The target was a methyltransferase type 11 domain-containing protein from Planctomycetota.

Target sequence: MISKSKIIKMSGYSKPEGETLYYLHKICLDELRKCEKGKLLEISPGQLRFWRQIKELNKFELYGCDIECNDDSIKYCNLNTDDLPYDNALFDDVVCCEVIEHIHNPWKLIAEMKRVLKPGGKLIISTPNISKMYDRIFYLFKGFFPGFQYERYNHAMQHINPINIKEMLLLLNENGFVINDIKYGSSPY

Starting minibinder, 84 residues: GPPSSGDVVFIIASLRRPRRRARRGLSDEEVEIEEEEEQLEAAAAVLARAIREVGPDSERARDLIEFLEIVERELERVRRRRRR

Predicted complex (target, then binder):
Amino acid sequence: MISKSKIIKMSGYSKPEGETLYYLHKICLDELRKCEKGKLLEISPGQLRFWRQIKELNKFELYGCDIECNDDSIKYCNLNTDDLPYDNALFDDVVCCEVIEHIHNPWKLIAEMKRVLKPGGKLIISTPNISKMYDRIFYLFKGFFPGFQYERYNHAMQHINPINIKEMLLLLNENGFVINDIKYGSSPY
Amino acid sequence: GPPSSGDVVFIIASLRRPRRRARRGLSDEEVEIEEEEEQLEAAAAVLARAIREVGPDSERARDLIEFLEIVERELERVRRRRRR
Repeated sequence: MISKSKIIKMSGYSKPEGETLYYLHKICLDELRKCEKGKLLEISPGQLRFWRQIKELNKFELYGCDIECNDDSIKYCNLNTDDLPYDNALFDDVVCCEVIEHIHNPWKLIAEMKRVLKPGGKLIISTPNISKMYDRIFYLFKGFFPGFQYERYNHAMQHINPINIKEMLLLLNENGFVINDIKYGSSPY
Repeated sequence: GPPSSGDVVFIIASLRRPRRRARRGLSDEEVEIEEEEEQLEAAAAVLARAIREVGPDSERARDLIEFLEIVERELERVRRRRRR
């Protein structure tokens, strides 16, 4: 019998055990503290590190979706193949931190987060700022290697579907999202 | 792979509410154009603030400035439609 861990590796994404996003969680928590009470969906809570911090706010009815369901409030979802397992317009807020760059179809995930959000609902989404570093490499390679494409280069560097901030902002806007704020986080060390 | 201890961007966004026909004296098209203009102006303001916060000469600002240029072009297009 194939183990649950092997199934996750073969068909879906879940955040790795032991990876720390401590300073990123602080940024997200600060934004969540500004939200009103309500229903909150965390996409891919993984080993529940951020999930537990969200619970400590004692503010939200917390839901999740993941291929690895480590809490009774998390429904199974393979983000690469499935629709989100929730009704339309259910959530006041959705959090999707450090997930979308690992998904085969980020456009579908954004459309699904739109679907499950109430009108006026908030999305907090984060991804590595790849365009800052790799846009310079892309421009150099495009000039020397005419067949070199930004999408192929970003895919090789990020494993699946790297997305720069400009593309992310355009995709969100096309899906009916109004951009309310942009923040950056980085480790000082 | 290399740690993502580098730069991470957070986008805080909200899903648009469906338009309500609350304004007297305007057609549905006129309301749509006016709302689009307002949203583009709000997006430009958010980007300008973010650029200021990271420093307009910073590398983080480069991507934000590029997107602001797109927003400003769309805003000019919408303003031309409104003036028809």

The site lay between two target strands, around Leu123–Thr127 and Val178–Gly185. Binder residues 7–15 formed a strand that paired with both, while two binder helices covered adjoining surface. All structures and binding effects were computed and have not been tested experimentally.

Each design was compared with its parent, the best design up to that point. Substituted residues are the binder's, and the partners they touch are the target's.

## Design 1: I11R/R17L/R60K

Ile11 had packed against the target's Met168, Leu169, Leu172 and Ile179. Arg17 lay against Pro119 and Gly120, and Arg60 contacted Tyr184 and Ser186. The design was predicted to bind far worse and had no reliable modeled placement. A charge in the hydrophobic pocket at position 11 was the likeliest cause, although it was not tested alone.

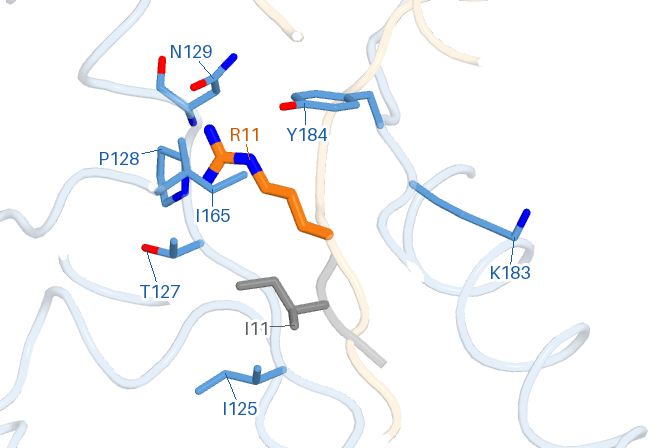
I11R laid onto the parent's pose near Ile125, Thr127 and Ile165, with the old side chain gray, the new one orange and target residues blue. Throughout, dashed lines are the polar contacts of just the one model drawn; a bond that most other predictions lack is treated as absent in the text.

## Design 2: V9F/F10R/R60S

Val9 had touched Thr127, Ile165 and Tyr184, Phe10 had rested on Leu24, Ile27 and Cys28, and Arg60 had hydrogen-bonded to Ser186. Predicted affinity was essentially unchanged. Phe9 additionally reached Met168, and Ser60 bonded to Asn129. Arg10 still packed on Ile27 and Cys28 and formed a salt bridge with Asp181, so its long side chain may have partly replaced the ring.

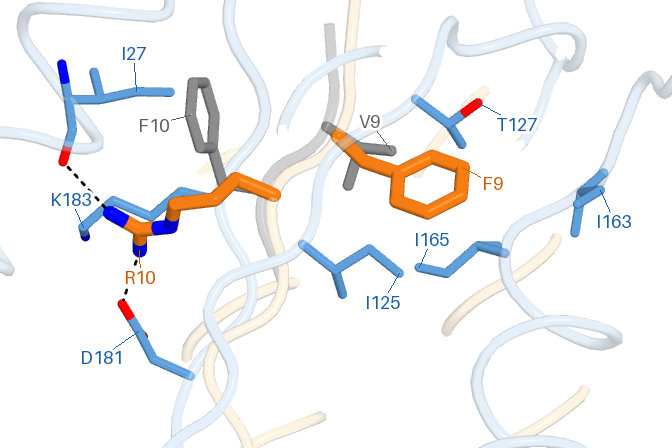
F10R and V9F with target Ile27, Thr127, Ile165 and Asp181.

## Design 3: D7Y/V9S/F67V

Asp7 had hydrogen-bonded to Asn129, Val9 had packed on Thr127, Ile165 and Tyr184, and Phe67 had covered Lys166, Leu169 and Leu170. These substitutions were predicted to weaken binding. Tyr7 reached Tyr184 but lacked the side-chain bond, Ser9 packed only on Tyr184, and Val67 lost Leu170. Reduced hydrophobic contact probably contributed.

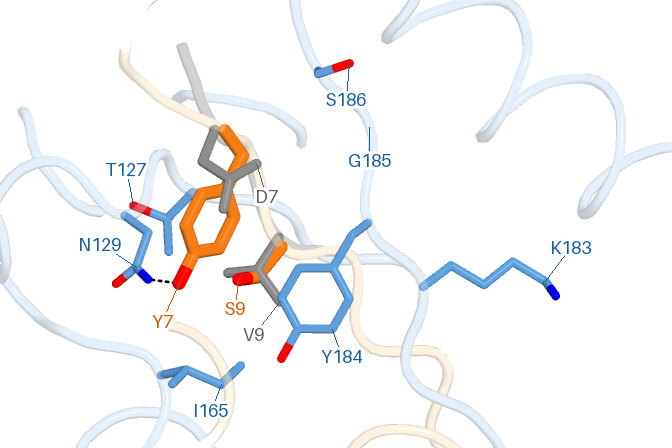
V9S and D7Y with target Thr127, Asn129, Ile165 and Tyr184.

## Design 4: V8I/L15V/A50R

Val8 had contacted Leu24 and Glu98, Leu15 had lain against Lys114, Leu117 and Phe177, and Ala50 had only grazed Ile182. Predicted affinity decreased. Ile8 and Val15 each added a contact, and Arg50 paired with Asp181, but the binder's Arg60 lost its bond to Ser186 and its Leu64 left Tyr184. The bulky arginine may have disturbed the seating of the helices.

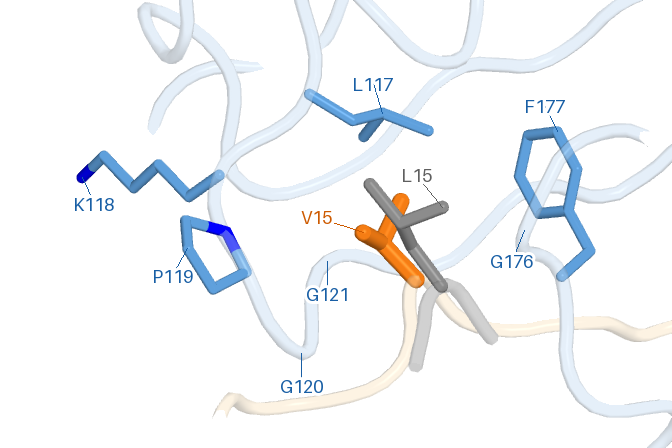
L15V with target Leu117, Pro119 and Phe177.

## Design 5: R49M/R60K/F67M

Arg49 had made a salt bridge with Asp181 and bonded to the Asn180 backbone. Arg60 had bonded to Ser186, and Phe67 had packed on Lys166, Leu169 and Leu170. The result was a predicted loss. Met67 retained those partners, whereas Met49 made no lasting contact and Lys60 kept only Tyr184, pointing to the missing polar interactions.

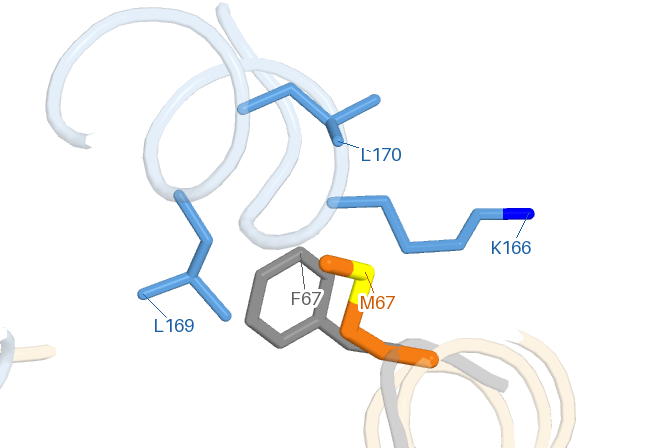
F67M with target Lys166, Leu169 and Leu170.

## Design 6: D7M/F10E

Asp7 had bonded to Asn129, and Phe10 had packed on Leu24, Ile27, Cys28, Ser126 and Lys183. Predicted affinity fell sharply. Both positions kept their backbone pairing, but Met7 lost the side-chain bond and Glu10 no longer touched Leu24. A carboxylate was probably costly on this largely nonpolar surface near the acidic Asp181.

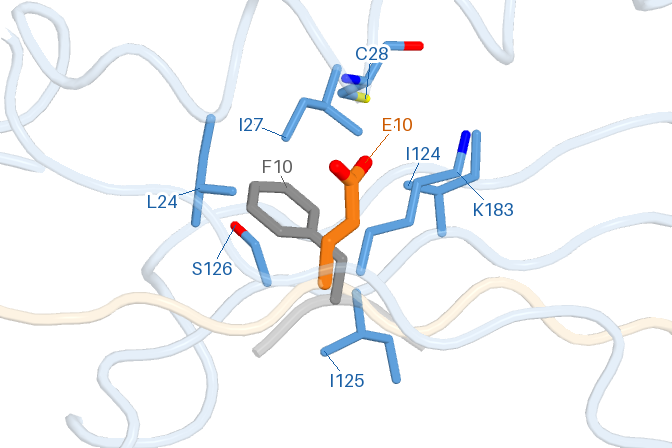
F10E with target Leu24, Ile27, Cys28 and Ser126.

## Design 7: D7E/A13I/R16E

Asp7 had paired with Asn129, Ala13 had paired with Leu123 and packed on Phe177 and Ile179, and Arg16 had touched Gly176 and Val178. The design was predicted to bind worse. The strand slipped by two residues: Ile13 paired with Ile125, Glu16 paired with Val178, and Glu7 was left almost free. Isoleucine may have preferred the pocket previously occupied by binder residue 11.

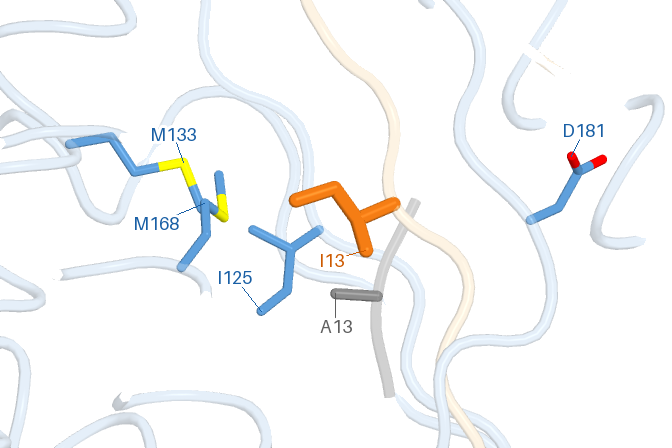
A13I near target Ile125 and Met168, with the old binder laid onto the new pose.

## Design 8: F10V/A13V/E59V

Phe10 had covered the patch around Leu24, Ala13 had touched Phe177 and Ile179, and Glu59 had lacked a stable partner. Predicted binding stayed about level. Val10 packed only on Ile27 and Cys28, but Val13 added Leu123, Leu172 and Val178, and Val59 met Ser131–Met133 and Arg136. Gains and losses in packing may have canceled.

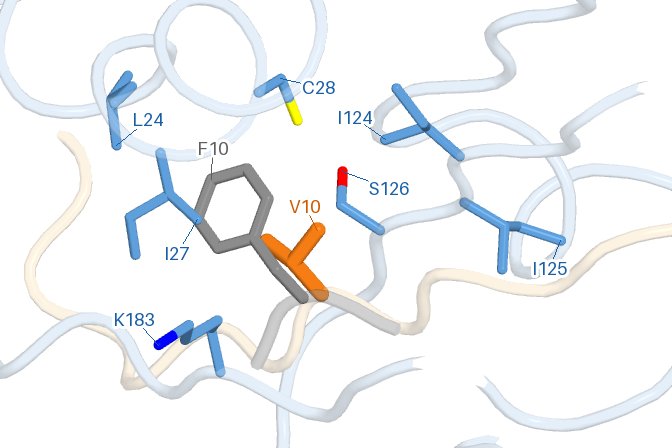
F10V with target Leu24, Ile27 and Cys28.

## Design 9: A13D/R60S

Ala13 had faced Phe177 and Ile179, while Arg60 had contacted Tyr184 and Ser186. A large predicted loss followed, and the complex could not be modeled with confidence. Because R60S had been tolerated in design 2, burial of Asp13 among hydrophobic residues was the more probable cause.

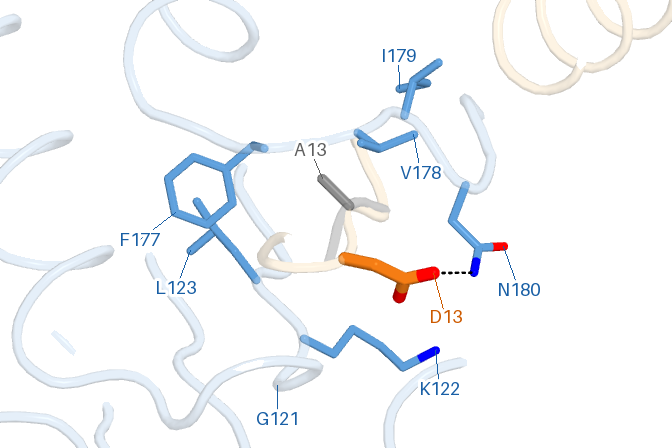
A13D with target Leu123, Phe177 and Ile179.

## Design 10: I11V/L15R/R16L

Ile11 had occupied the pocket lined by Leu169 and Leu172, Leu15 had packed on Lys114, Leu117 and Phe177, and Arg16 had touched Gly176 and Val178. Predicted affinity increased, and this design became the parent. Val11 kept the pocket contacts, Leu16 packed on Val178, and Arg15 hydrogen-bonded to the backbones of Lys114 and Leu117. The binder's Gln39 also gained bonds to the Asn173 and Phe177 backbones. Arginine suits exposed carbonyls at a helix end, which may explain the gain, though no substitution was isolated.

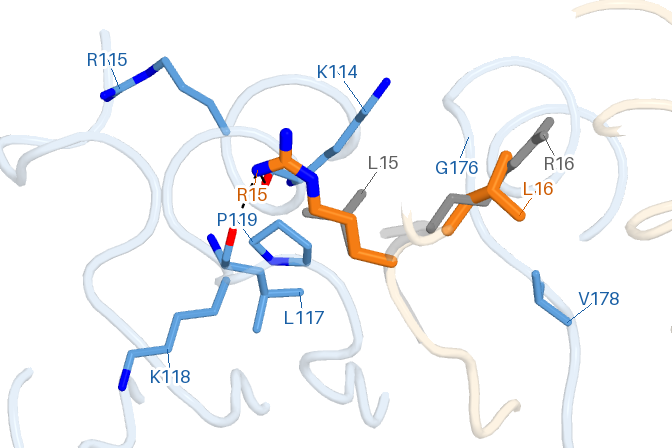
L15R and R16L with target Lys114, Leu117, Pro119 and Val178.

## Design 11: F10Y/E35F/E59Q

Phe10 had packed around Leu24, Ile27 and Cys28, Glu35 had made no persistent contact, and Glu59 had just brushed Ser131. The design was predicted to bind much worse. Tyr10 bonded to the Leu24 backbone and reached Cys97, Gln59 bonded to the Ser131 backbone, and Phe35 found no partner. Burying the hydroxyl may have been costly, but the contacts did not clearly explain so large a loss.

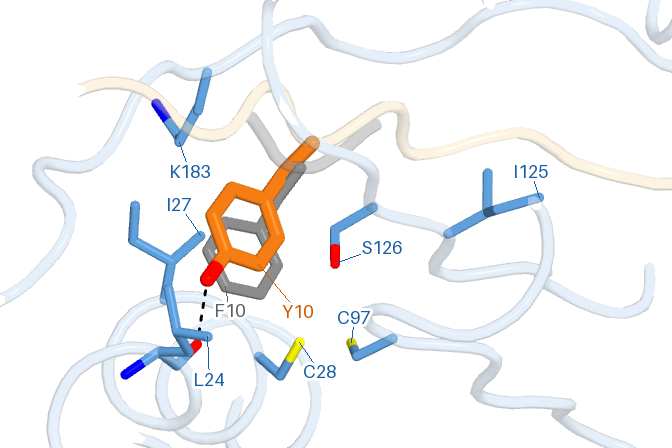
F10Y with target Leu24, Ile27, Cys28 and Cys97.

## Design 12: I12V/F67Y

Ile12 had touched Glu31, Lys122, Asp181 and Lys183, and Phe67 had touched Lys166, Leu169 and Leu170. The pair was predicted to strengthen binding and was carried into a new parent. Val12 gave up Lys183 and Tyr67 gave up Leu170, while the binder's Pro2 gained contact with Gln149. Slightly less hydrophobic residues may have suited these charged surroundings, but the contacts offered no firm explanation.

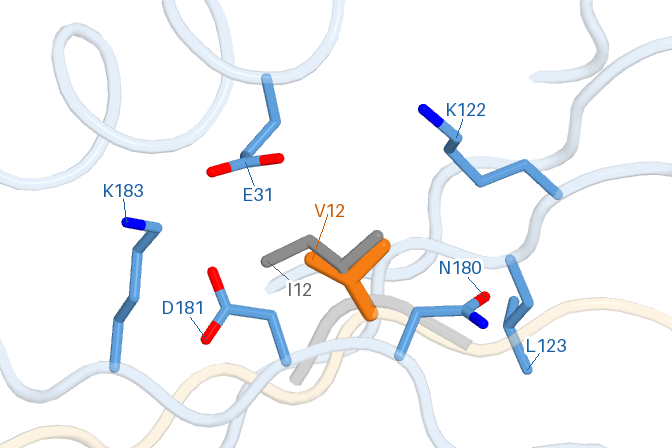
I12V with target Glu31, Lys122, Asp181 and Lys183.

## Design 13: V11A/V12T/R15A

Val11 had packed on Leu169, Leu172 and Ile179, Val12 had lain among Glu31, Lys122 and Asp181, and Arg15 had bonded to the Lys114 and Leu117 backbones. Predicted affinity declined. Thr12 added a bond to the Asp181 backbone, but Ala11 lost its pocket packing and Ala15 lacked both side-chain bonds. Either truncation could have weakened the interface.

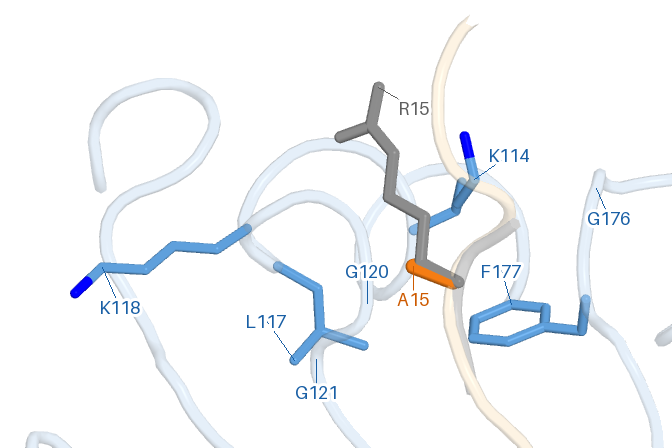
R15A with target Lys114, Leu117 and Gly120.

## Design 14: V11N/V12A

Val11 had paired with Ile125 and faced the hydrophobic pocket, while Val12 had paired with Asn180 and Asp181. The predicted loss was large. The strand slid by one residue, so that Asn11 bonded to Glu31 and Asn180, and Ala12 packed on Phe177 and Ile179. The shift probably spared asparagine from burial at the expense of the original pairing.

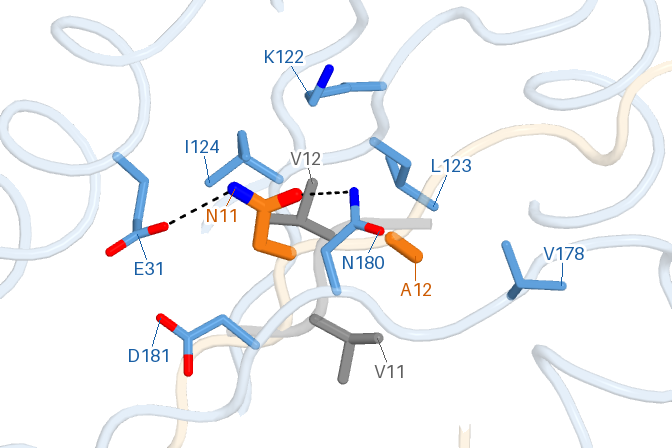
V11N and V12A near target Glu31, Leu123 and Asn180, with the old binder laid onto the new pose.

## Design 15: V9I/A13S/R49P

Val9 had packed on Ile165 and Tyr184, Ala13 had packed on Phe177 and Ile179, and Arg49 had paired with Asp181. Binding was predicted to weaken greatly. The strand again slid, putting Ile9 against Leu24 and Ile27 and Ser13 against Asn180, while Pro49 made no stable contact. Serine may have favored the polar position, and proline may also have distorted its helix.

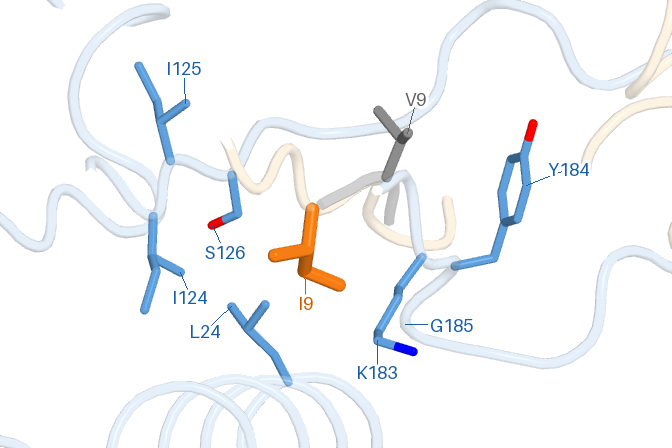
V9I with target Leu24, Ser126, Lys183 and Tyr184.

## Design 16: F10Q/A13G/R17M

Phe10 had covered Leu24, Ile27 and Cys28, Ala13 had touched Phe177 and Ile179, and Arg17 had rested on Pro119 and Gly120. Predicted affinity dropped steeply, with no dependable binding pose. Replacing two nonpolar strand residues, one with flexible glycine, plausibly undermined both packing and strand formation.

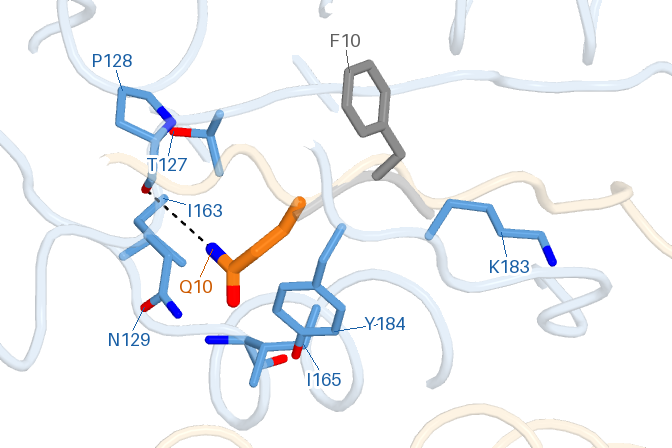
F10Q with target Thr127, Ile165, Lys183 and Tyr184.

## Design 17: V8K/R17F/L64R

Val8 had contacted Leu24 and Glu98, Arg17 had contacted Pro119 and Gly120, and Leu64 had packed on Ile165 and Tyr184. The design was predicted to bind far worse. Phe17 kept the loop contacts, and Lys8 and Arg64 formed salt bridges with Glu98 and Asp181, respectively. However, the pose shifted and Arg64 abandoned leucine's partners, suggesting that the ion pairs could not replace hydrophobic packing.

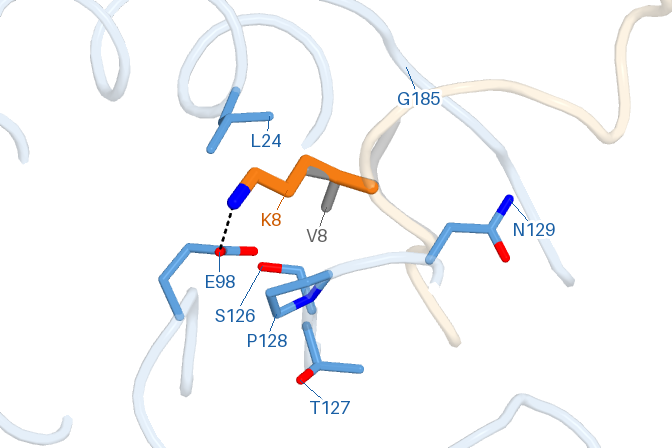
V8K with target Leu24, Glu98 and Gly185.

## The resulting binder

Design 12 was the best overall. It carried I11V/I12V/L15R/R16L/F67Y, had a confidently modeled interface, and was predicted to bind far better than the starting design.

Final sequence: GPPSSGDVVFVVASRLRPRRRARRGLSDEEVEIEEEEEQLEAAAAVLARAIREVGPDSERARDLIEYLEIVERELERVRRRRRR

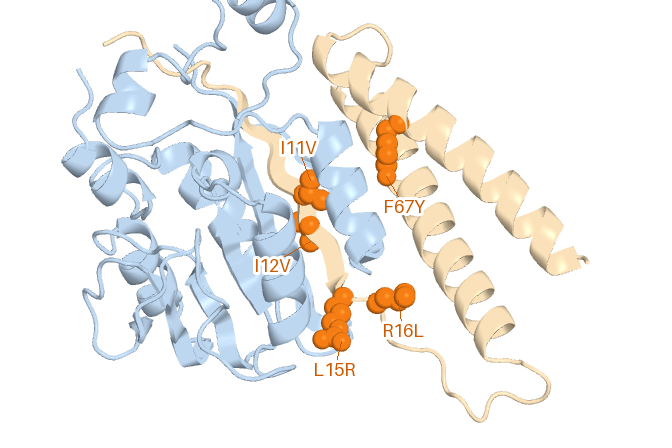
The final complex, with the target pale blue, the binder pale orange and side chains that differ from the start as orange spheres.

## What the predictions favored

The predictions favored a binder strand held in register between the two target strands, although each position was judged from combined substitutions. Position 9 suited a hydrophobic residue, position 11 valine or isoleucine, and position 13 alanine or valine. Charged or polar residues on this face, or glycine at 13, accompanied predicted losses, often with a slipped or uncertain pose. On the opposite face, the best design had valine at 8 and 12 and phenylalanine at 10. Arginine and valine at 10 were tolerated alongside other changes, whereas designs with glutamate, glutamine or tyrosine there fared poorly.

Around this core, the models favored Asp7 bonding to the target's Asn129, Arg15 reaching the Lys114 and Leu117 backbones, and Leu16 against Val178. On the binder's helices, they favored Arg49 beside Asp181, a nonpolar residue at 64 and an aromatic one at 67. Trading hydrophobic packing or strand register for extra salt bridges and hydrogen bonds was best avoided.